Side-chain substitutions in a minibinder against a VOC domain-containing protein

An exposed stretch of β-strand poses an awkward chemical problem. Its backbone and polar side chains are already well served by water, so a binder has to replace the hydrogen bonds it displaces while covering the nonpolar groups between them. The site studied here, on a VOC domain-containing protein, combined such strands with loops and part of a helix. All structures and binding effects described below were computed, and none was measured.

Target sequence: MKLNAIHHVAIIVSDYHLSKDFYVNKLGFEIIRENYRPDKHDYKLDLSCGRIELEIFGKVTSDPNYQAPPKRVSEPEFKSEACGLRHLAFRVTNIESYVDDLKSLGIPVEPIRHDDYTGEKMTFFFDPDGLPLELHE

Starting binder, a 70-residue minibinder: TYAERLAEQRARLSPEARADLDRRAEELKGIPDEEARALRLHEFAEELGKKYPGVSAEVIQNQLLAQVDN

In silico complex, binder last:
Amino acid sequence: MKLNAIHHVAIIVSDYHLSKDFYVNKLGFEIIRENYRPDKHDYKLDLSCGRIELEIFGKVTSDPNYQAPPKRVSEPEFKSEACGLRHLAFRVTNIESYVDDLKSLGIPVEPIRHDDYTGEKMTFFFDPDGLPLELHE
Amino acid sequence: TYAERLAEQRARLSPEARADLDRRAEELKGIPDEEARALRLHEFAEELGKKYPGVSAEVIQNQLLAQVDN
């Protein structure tokens, strides 16, 4: 069996409107479609990302006992990681331009470093829930 | 852009469908609870998608979300 390509990546967010603003208005992702799903009690936002989609799911509920899923732990003293998706990496050209844009938006971004294996420039920033987002030349 | 696609989809609606959509959007703005509003919005999208030929419930939902959310 040989899978052809990644079709999309789906993420769960704790605050739908905050994350929609972050990905759409700050990062500039283009919306493909946006829907409320009553059987899931959530919004589903589908964003264009090159040849794939980024899907964002955010629960909306009036239940006072509801707790949003835990945020990602991004602090360096954390010695163990949960199994699963580690981060999302985005291909860019001219990474310094993207870093300048992130800074102008008030989004903290790590210093540019080089990939240990390819030498290509890379860095990290984080979404509102602490999901690591990588820029990689 | 998404805004351009929303405008094109709206332009393809009949004048009757646009008026009905706009009335439904105004009604939704009067619902303060977000979950209740989102559920009602989905119900309206299903109703209008059945009522007006050539328009899917998904297209109507996208239109309503865009008007109500911002």
């Amino acid at each position: 069996m040989k899978l052809n390509a990644i079709h999309h990546v789906a993420i769960i967010v704790s605050d739908y409107h905050l994350s929609k603003d972050f990905y759409v208005n700050k990062l500039g992702f283009e919306i493909i479609r946006e829907n409320y799903r009553p059987d899931k009690h959530d919004y589903k936002l589908d964003l264009s990302c090159g040849r794939i989609e980024l899907e964002i799911f955010g629960k909306v509920t009036s239940d006072p006992n509801y707790q949003a899923p835990p945020k990602r732990v991004s602090e360096p003293e954390f010695k163990s990681e949960a199994c699963g998706l580690r981060h999302l990496a985005f291909r860019v050209t001219n990474i310094e331009s993207y870093v300048d844009d992130l800074k102008s938006l008030g989004i903290p971004v790590e210093p540019i470093r080089h990939d240990d294996y390819t030498g290509e420039k890379m860095t990290f920033f984080f979404d509102p829930d602490g999901l690591p987002l990588e820029l990689h030349e | 852009t998404y805004a351009e696609r929303l405008a094109e989809q709206r332009a393809r609606l009949s004048p009757e469908a646009r008026a009905d959509l706009d009335r439904r959007a105004e009604e939704l703005k009067g619902i303060p609870d977000e979950e209740a509003r989102a559920l009602r919005l989905h119900e309206f999208a299903e109703e209008l998608g059945k009522k007006y030929p050539g328009v899917s419930a998904e297209v109507i939902q996208n239109q309503l979300l865009a008007q109500v959310d911002n």

The binder's first helix lay against target Glu30 to Ile32, and its fourth ran along target Arg33 to Tyr36. Its third helix and the preceding loop faced target His17, Tyr36, Pro38, His41, Tyr43 and the Val60 to Ser62 loop. Each mutant was compared with its parent, the best design up to that point. All substitutions were in the binder.

1. The first mutant changed threonine 1 to serine, at a terminal position that only grazed target Glu30. After this substitution, the binder showed parity with the parent in predicted affinity. Serine made the same faint contact, suggesting that the threonine methyl group had contributed little. The parent was retained.

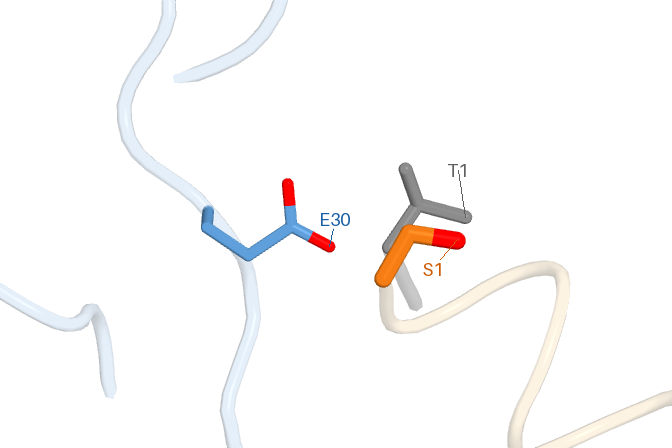
Threonine 1 to serine near target Glu30, with the old side chain in gray, the new one in orange and target residues in blue. The close-ups each come from a single predicted structure, whose polar contacts are dashed; the text goes by what most predictions agree on, which may be fewer bonds.

2. Glutamate 34 was changed to lysine and glutamine 61 to methionine. The glutamate had hydrogen-bonded to target His17 and Tyr43 and packed against Val60, while the glutamine had bonded to target Asn35 and the Tyr36 backbone. The pair hurt predicted binding and was discarded. Lys34 merely brushed His17 and Val60, and Met61 kept only packing against Asn35. Lost hydrogen bonds at either position could have been responsible.

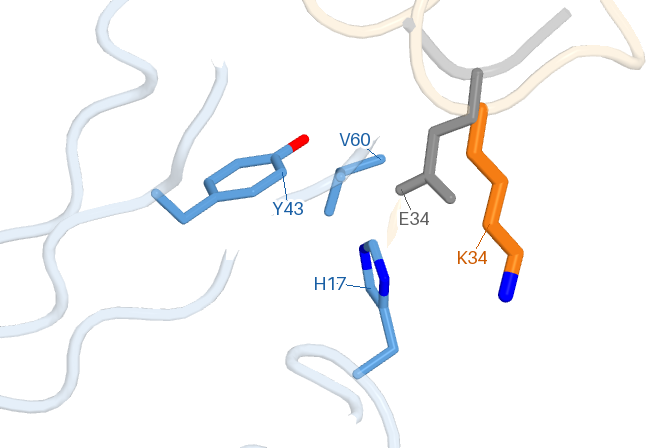
Glutamate 34 to lysine, with target His17, Tyr43 and Val60.

3. This mutant combined arginine 5 to leucine with histidine 42 to tryptophan. The arginine had formed a salt bridge with target Glu30 and hydrogen bonds to the Ile31 and Ile32 backbone; the histidine had rested on target Pro38. Of parent and mutant, neither was the better predicted binder, so the parent stayed. Leu5 scarcely reached Ile32, and Trp42 still covered Pro38. The contacts did not explain this tolerance, although the larger ring may have offset a loss.

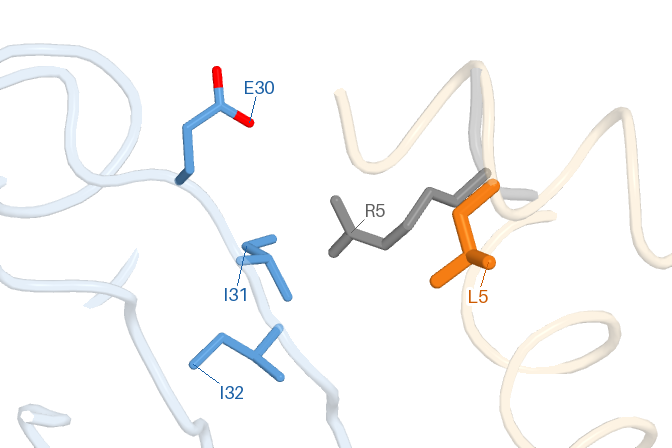
Arginine 5 to leucine, with target Glu30, Ile31 and Ile32.

4. Tyrosine 2 was changed to valine and asparagine 62 to glutamine. The tyrosine had packed against target Ile31 and Ile32, with a backbone hydrogen bond to Glu30, and the asparagine had bonded to the backbone of target Glu34. The mutant showed a large loss in predicted affinity and was rejected. No reliable bound arrangement emerged. Valine was plausibly too short to cover the isoleucines, but its effect was not isolated.

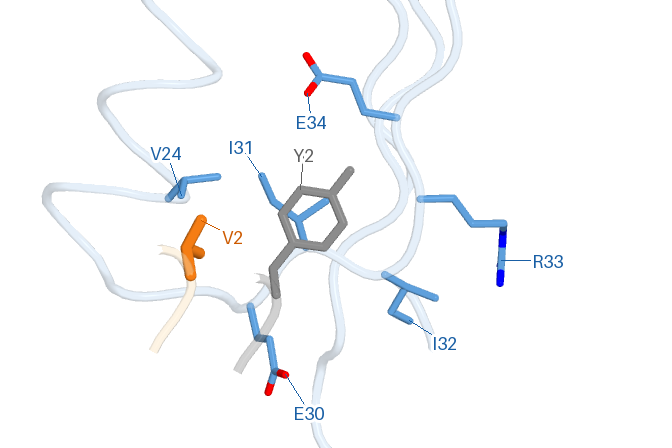
Tyrosine 2 to valine, with target Glu30 to Glu34.

5. The same positions, with the same original contacts, next received tyrosine 2 to methionine and asparagine 62 to serine. These substitutions weakened modelled binding and were dropped. Met2 packed only against target Ile31, Ser62 had no stable contact, and binder Arg5 lost its bond to the target Ile32 backbone. Both side chains seemed to engage the strand less fully than the originals.

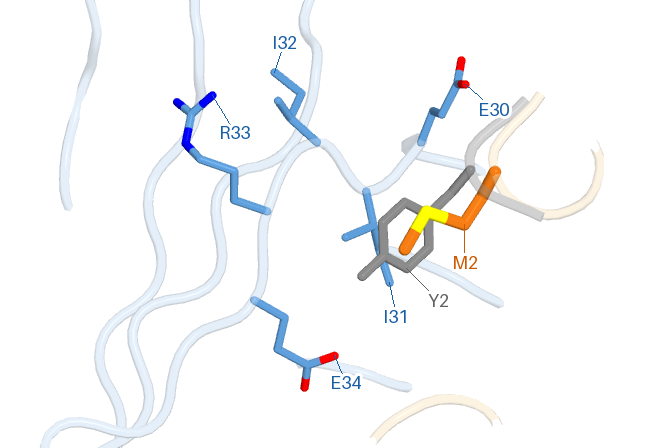
Tyrosine 2 to methionine, with target Glu30 to Glu34.

6. Aspartate 69, which lay close to the like charge of target Glu34, was changed to valine. Neither design was predicted to be the better binder, and the parent was kept. Val69 packed against target Tyr43, but the binder lost its Arg5 salt bridge and the backbone bonds made by Gln61 and Asn62. These losses may have cancelled any relief of repulsion.

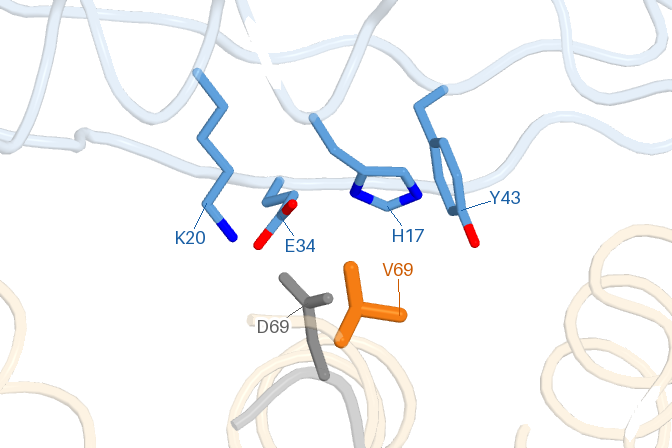
Aspartate 69 to valine, with target His17, Lys20, Glu34 and Tyr43.

7. Alanine 38, which packed against target Tyr36 and Tyr43 from the third helix, was changed to leucine. After this substitution, the binder showed a gain in predicted affinity, and the mutant became the parent. Leu38 met the same rings, and binder Leu39 now packed against target Pro38. The larger aliphatic group probably buried more aromatic surface, outweighing contacts lost by binder Tyr2 and Gln61.

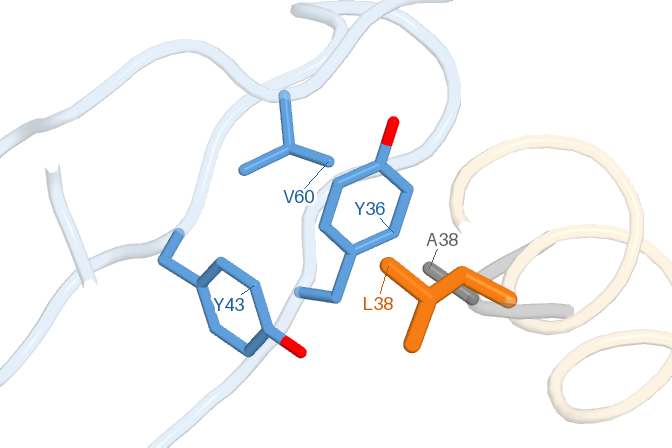
Alanine 38 to leucine, with target Tyr36, Tyr43 and Val60.

8. On the Leu38 parent, glutamate 34 was changed to methionine and glutamate 58 to isoleucine. The former had bonded to target His17 and Tyr43, whereas the latter only skimmed target Asn35. The pair was detrimental to predicted binding and was set aside. Met34 retained only packing against target Val60, and Ile58 made no steady contact. As with lysine, the missing carboxylate bonds at position 34 offered a likely, though not isolated, explanation.

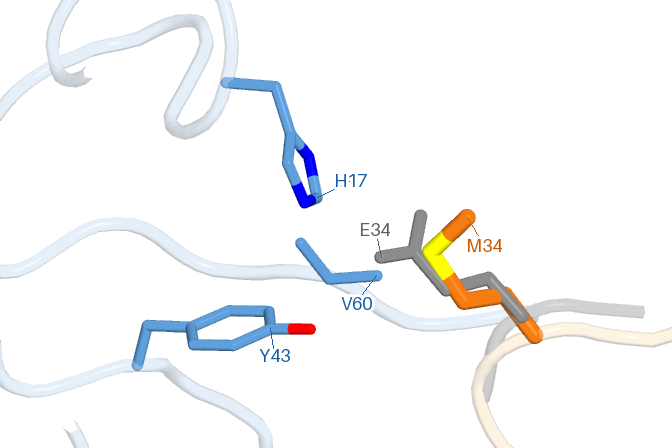
Glutamate 34 to methionine, with target His17, Tyr43 and Val60.

9. Tyrosine 2 to glutamine was paired with glutamine 61 to isoleucine. The original residues had, respectively, covered target Ile31 and Ile32 and hydrogen-bonded to target Asn35. Of the two designs, the parent was by far the better predicted binder and was retained. The mutant could not be placed with confidence. It had put a polar group at a nonpolar contact and the reverse, and either mismatch might have mattered.

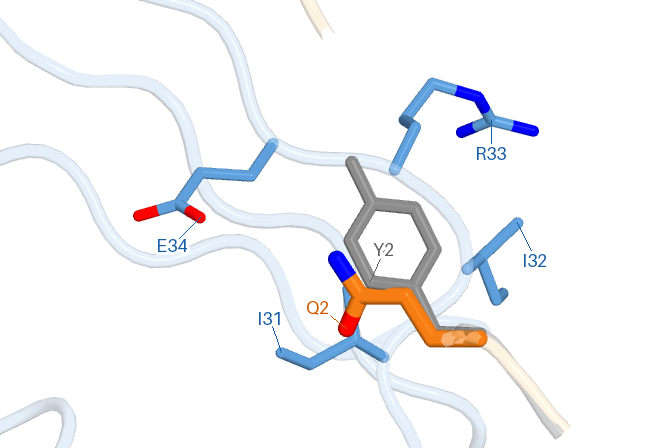
Tyrosine 2 to glutamine, overlaid on the parent's pose, with target Ile31 to Glu34.

10. Glutamate 34, the partner of target His17 and Tyr43, was changed to phenylalanine, and leucine 65, which packed against target Asn35, likewise to phenylalanine. Predicted affinity fell far below that of the parent, which was kept. No dependable complex was obtained. Phenylalanine could not have reproduced the glutamate's hydrogen bonds, and either ring may have crowded the interface.

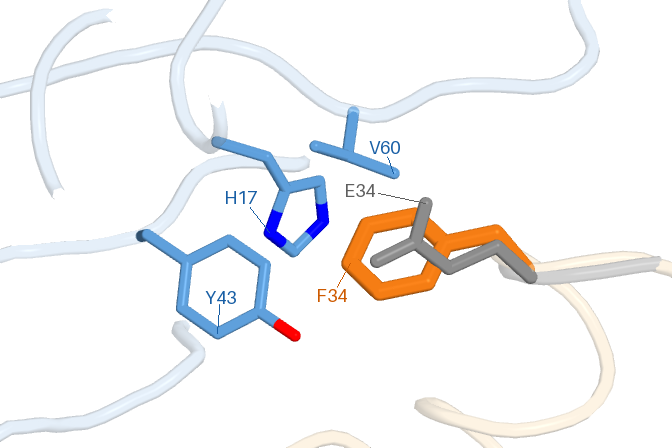
Glutamate 34 to phenylalanine, overlaid on the parent's pose, with target His17, Tyr43 and Val60.

11. Tyrosine 2 to glutamine was next combined with leucine 39 to valine. The tyrosine had lain on target Ile31 and Ile32, and the leucine on target Pro38. The combination severely hurt predicted binding and was abandoned. Gln2 packed only against Ile31, Val39 hardly reached Pro38, and binder Arg5 lost its salt bridge. Reduced nonpolar coverage at both sites was a reasonable explanation.

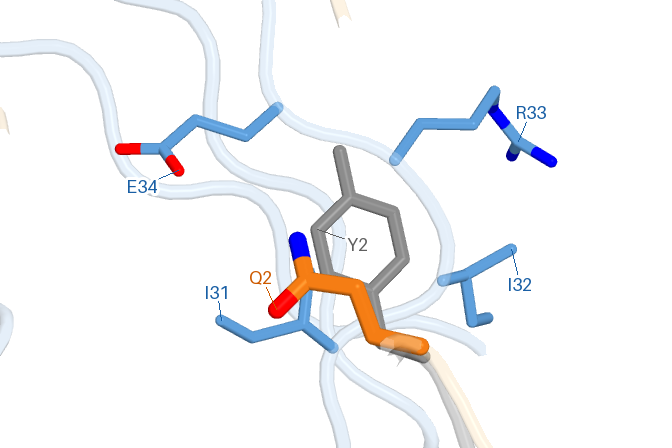
Tyrosine 2 to glutamine, with target Ile31 to Glu34.

12. Arginine 5 was changed to aspartate and histidine 42 to phenylalanine. The arginine had engaged target Glu30 and the Ile31 and Ile32 backbone, and the histidine target Pro38. The parent was much the stronger predicted binder and remained in place. The mutant's position on the target was uncertain. A carboxylate facing Glu30 and backbone carbonyls would probably have been repelled, although a contribution from Phe42 could not be excluded.

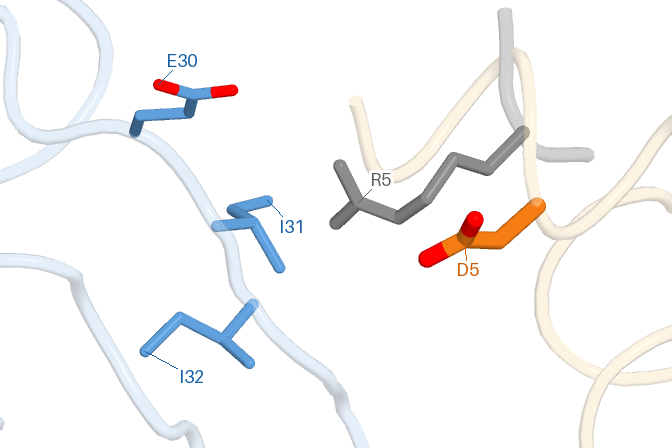
Arginine 5 to aspartate, with target Glu30, Ile31 and Ile32.

13. Aspartate 69 was changed to glutamate. In this parent it had formed a salt bridge with target Lys20 while remaining near target Glu34. The mutant showed about the same predicted affinity and was not adopted. Glu69 only grazed target Tyr43, suggesting that the aspartate's attraction and repulsion had roughly balanced.

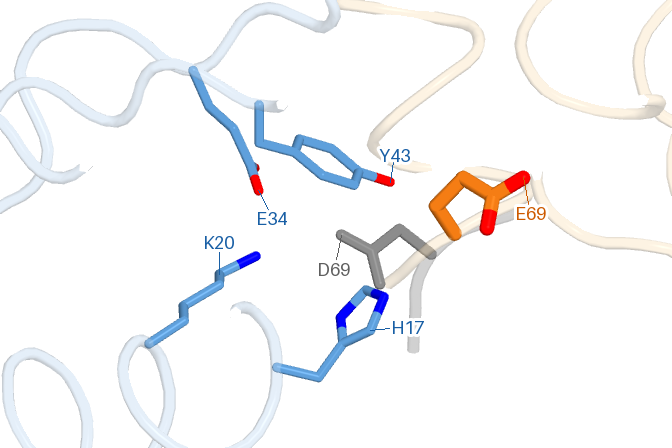
Aspartate 69 to glutamate, with target His17, Lys20, Glu34 and Tyr43.

14. This mutant carried aspartate 33 to arginine and glutamate 35 to arginine. The aspartate had hydrogen-bonded to target Ser62, and the glutamate to target His41, Thr61 and the Ser62 backbone. The substitutions greatly impaired predicted binding and were rejected. No credible binding geometry was found, possibly because bulky cationic donors had replaced the acceptors that suited this loop.

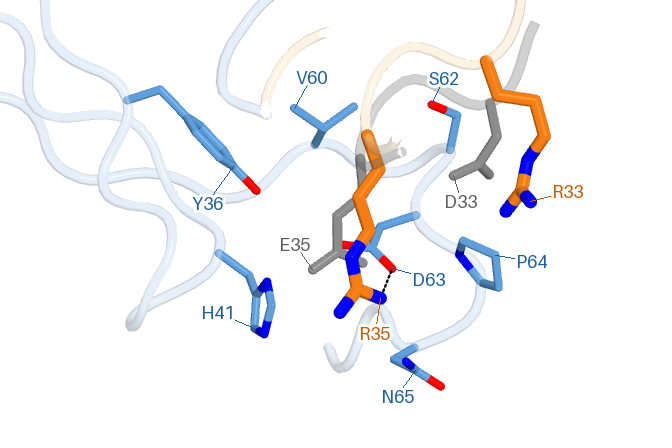
Aspartate 33 to arginine and glutamate 35 to arginine, with target His41, Val60, Ser62 and Asp63.

15. Arginine 5, the partner of target Glu30 and the Ile31 and Ile32 backbone, was changed to serine alone. Between parent and mutant, the prediction strongly favored the parent, which was retained. Ser5 made no lasting contact, so the arginine evidently mattered here. Since leucine had been tolerated alongside Trp42, side-chain bulk may have counted as well as hydrogen bonding, or the tryptophan may have compensated.

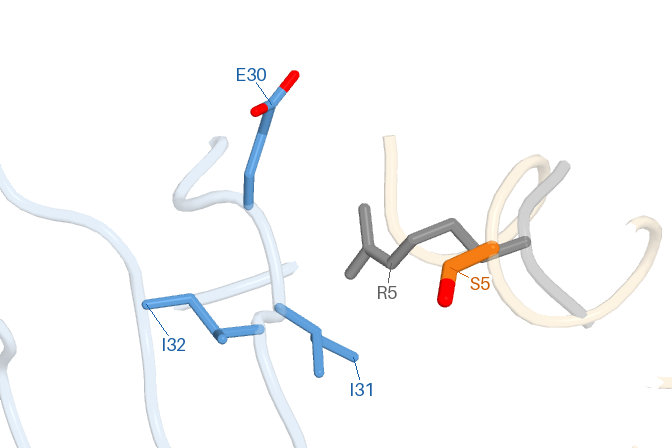
Arginine 5 to serine, with target Glu30, Ile31 and Ile32.

16. Glutamate 35, which bonded to target His41, Thr61 and the Ser62 backbone, was changed to aspartate. After this substitution, the binder showed a large loss in predicted affinity, and the parent stood. Asp35 still bonded to His41 and contacted Ser62, but it lost Thr61 and lay near the like charge of target Asp63. Binder Asp33 also lost its bond to Ser62. Charge alone was apparently insufficient, and the extra methylene of glutamate probably positioned the carboxylate.

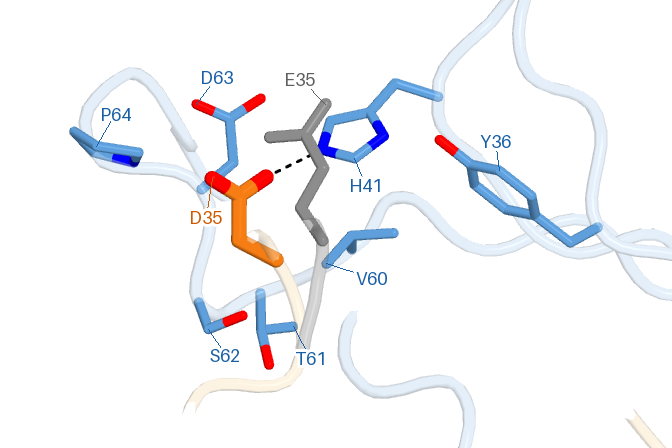
Glutamate 35 to aspartate, with target His41, Thr61, Ser62 and Asp63.

17. Asparagine 62 was changed to glutamine and aspartate 69 to asparagine. The asparagine had made only slight contact with target Glu34 and Asn35; the aspartate had paired with target Lys20, close to target Glu34. Together the substitutions greatly helped predicted binding, and the mutant became the parent. Gln62 hydrogen-bonded to target Asn35 and Asn69 to target Tyr43, while binder Tyr2 gained contacts with target Arg33 and the Glu34 backbone. Longer reach at 62 and a neutral amide at 69 may both have helped, but neither was tested alone. Gln62 had also featured in the unfavorable fourth mutant, so it did not ensure a gain.

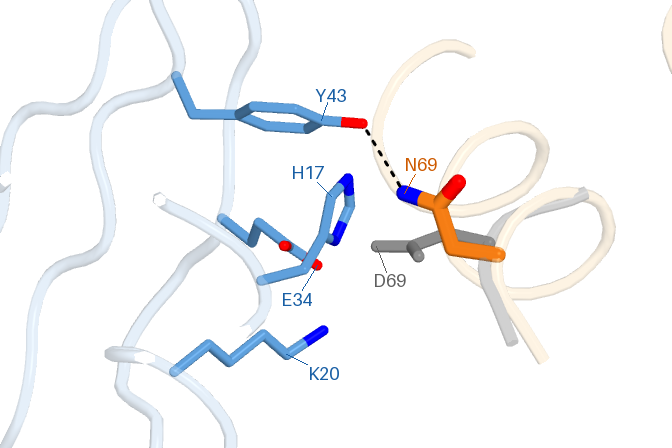
Aspartate 69 to asparagine, with target His17, Lys20, Glu34 and Tyr43.

The best design overall carried alanine 38 to leucine, asparagine 62 to glutamine and aspartate 69 to asparagine. It was predicted to bind far better than the starting design, with a confidently modelled interface.

Final binder: TYAERLAEQRARLSPEARADLDRRAEELKGIPDEEARLLRLHEFAEELGKKYPGVSAEVIQQQLLAQVNN

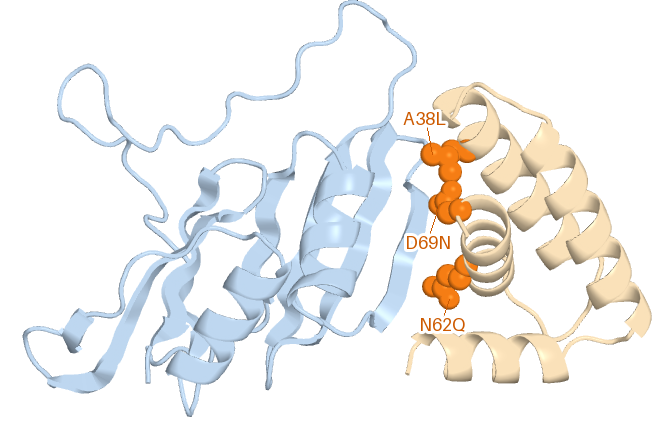
The final complex, with the target in pale blue, the binder in pale orange and the side chains that differ from the start as orange spheres.

The predictions favored a binder that covered the target's nonpolar patches and placed polar groups of the right length around them. Leucine was preferred to alanine at binder position 38, against target Tyr36, Tyr43 and Val60, with Leu39 and a ring at 42 covering target Pro38. Tyr2 lay over target Ile31 and Ile32, and every mutant replacing it fared worse, although each carried a second substitution. Arg5 bonded to the backbone of those isoleucines; its salt bridge was absent from the final design and appeared dispensable.

Among the binder's polar residues, the predictions favored Glu34 facing target His17 and Tyr43, and Asp33 and a full-length Glu35 facing target His41 and the Ser62 loop. On the fourth helix they favored neutral amides, with Gln61 and Gln62 at target Asn35 and Asn69 at target Tyr43. The clearest changes to avoid were serine at 5 and aspartate at 35. Paired substitutions also argued against an acid at 5, cations at 33 to 35, and nonpolar residues at 34 or 61.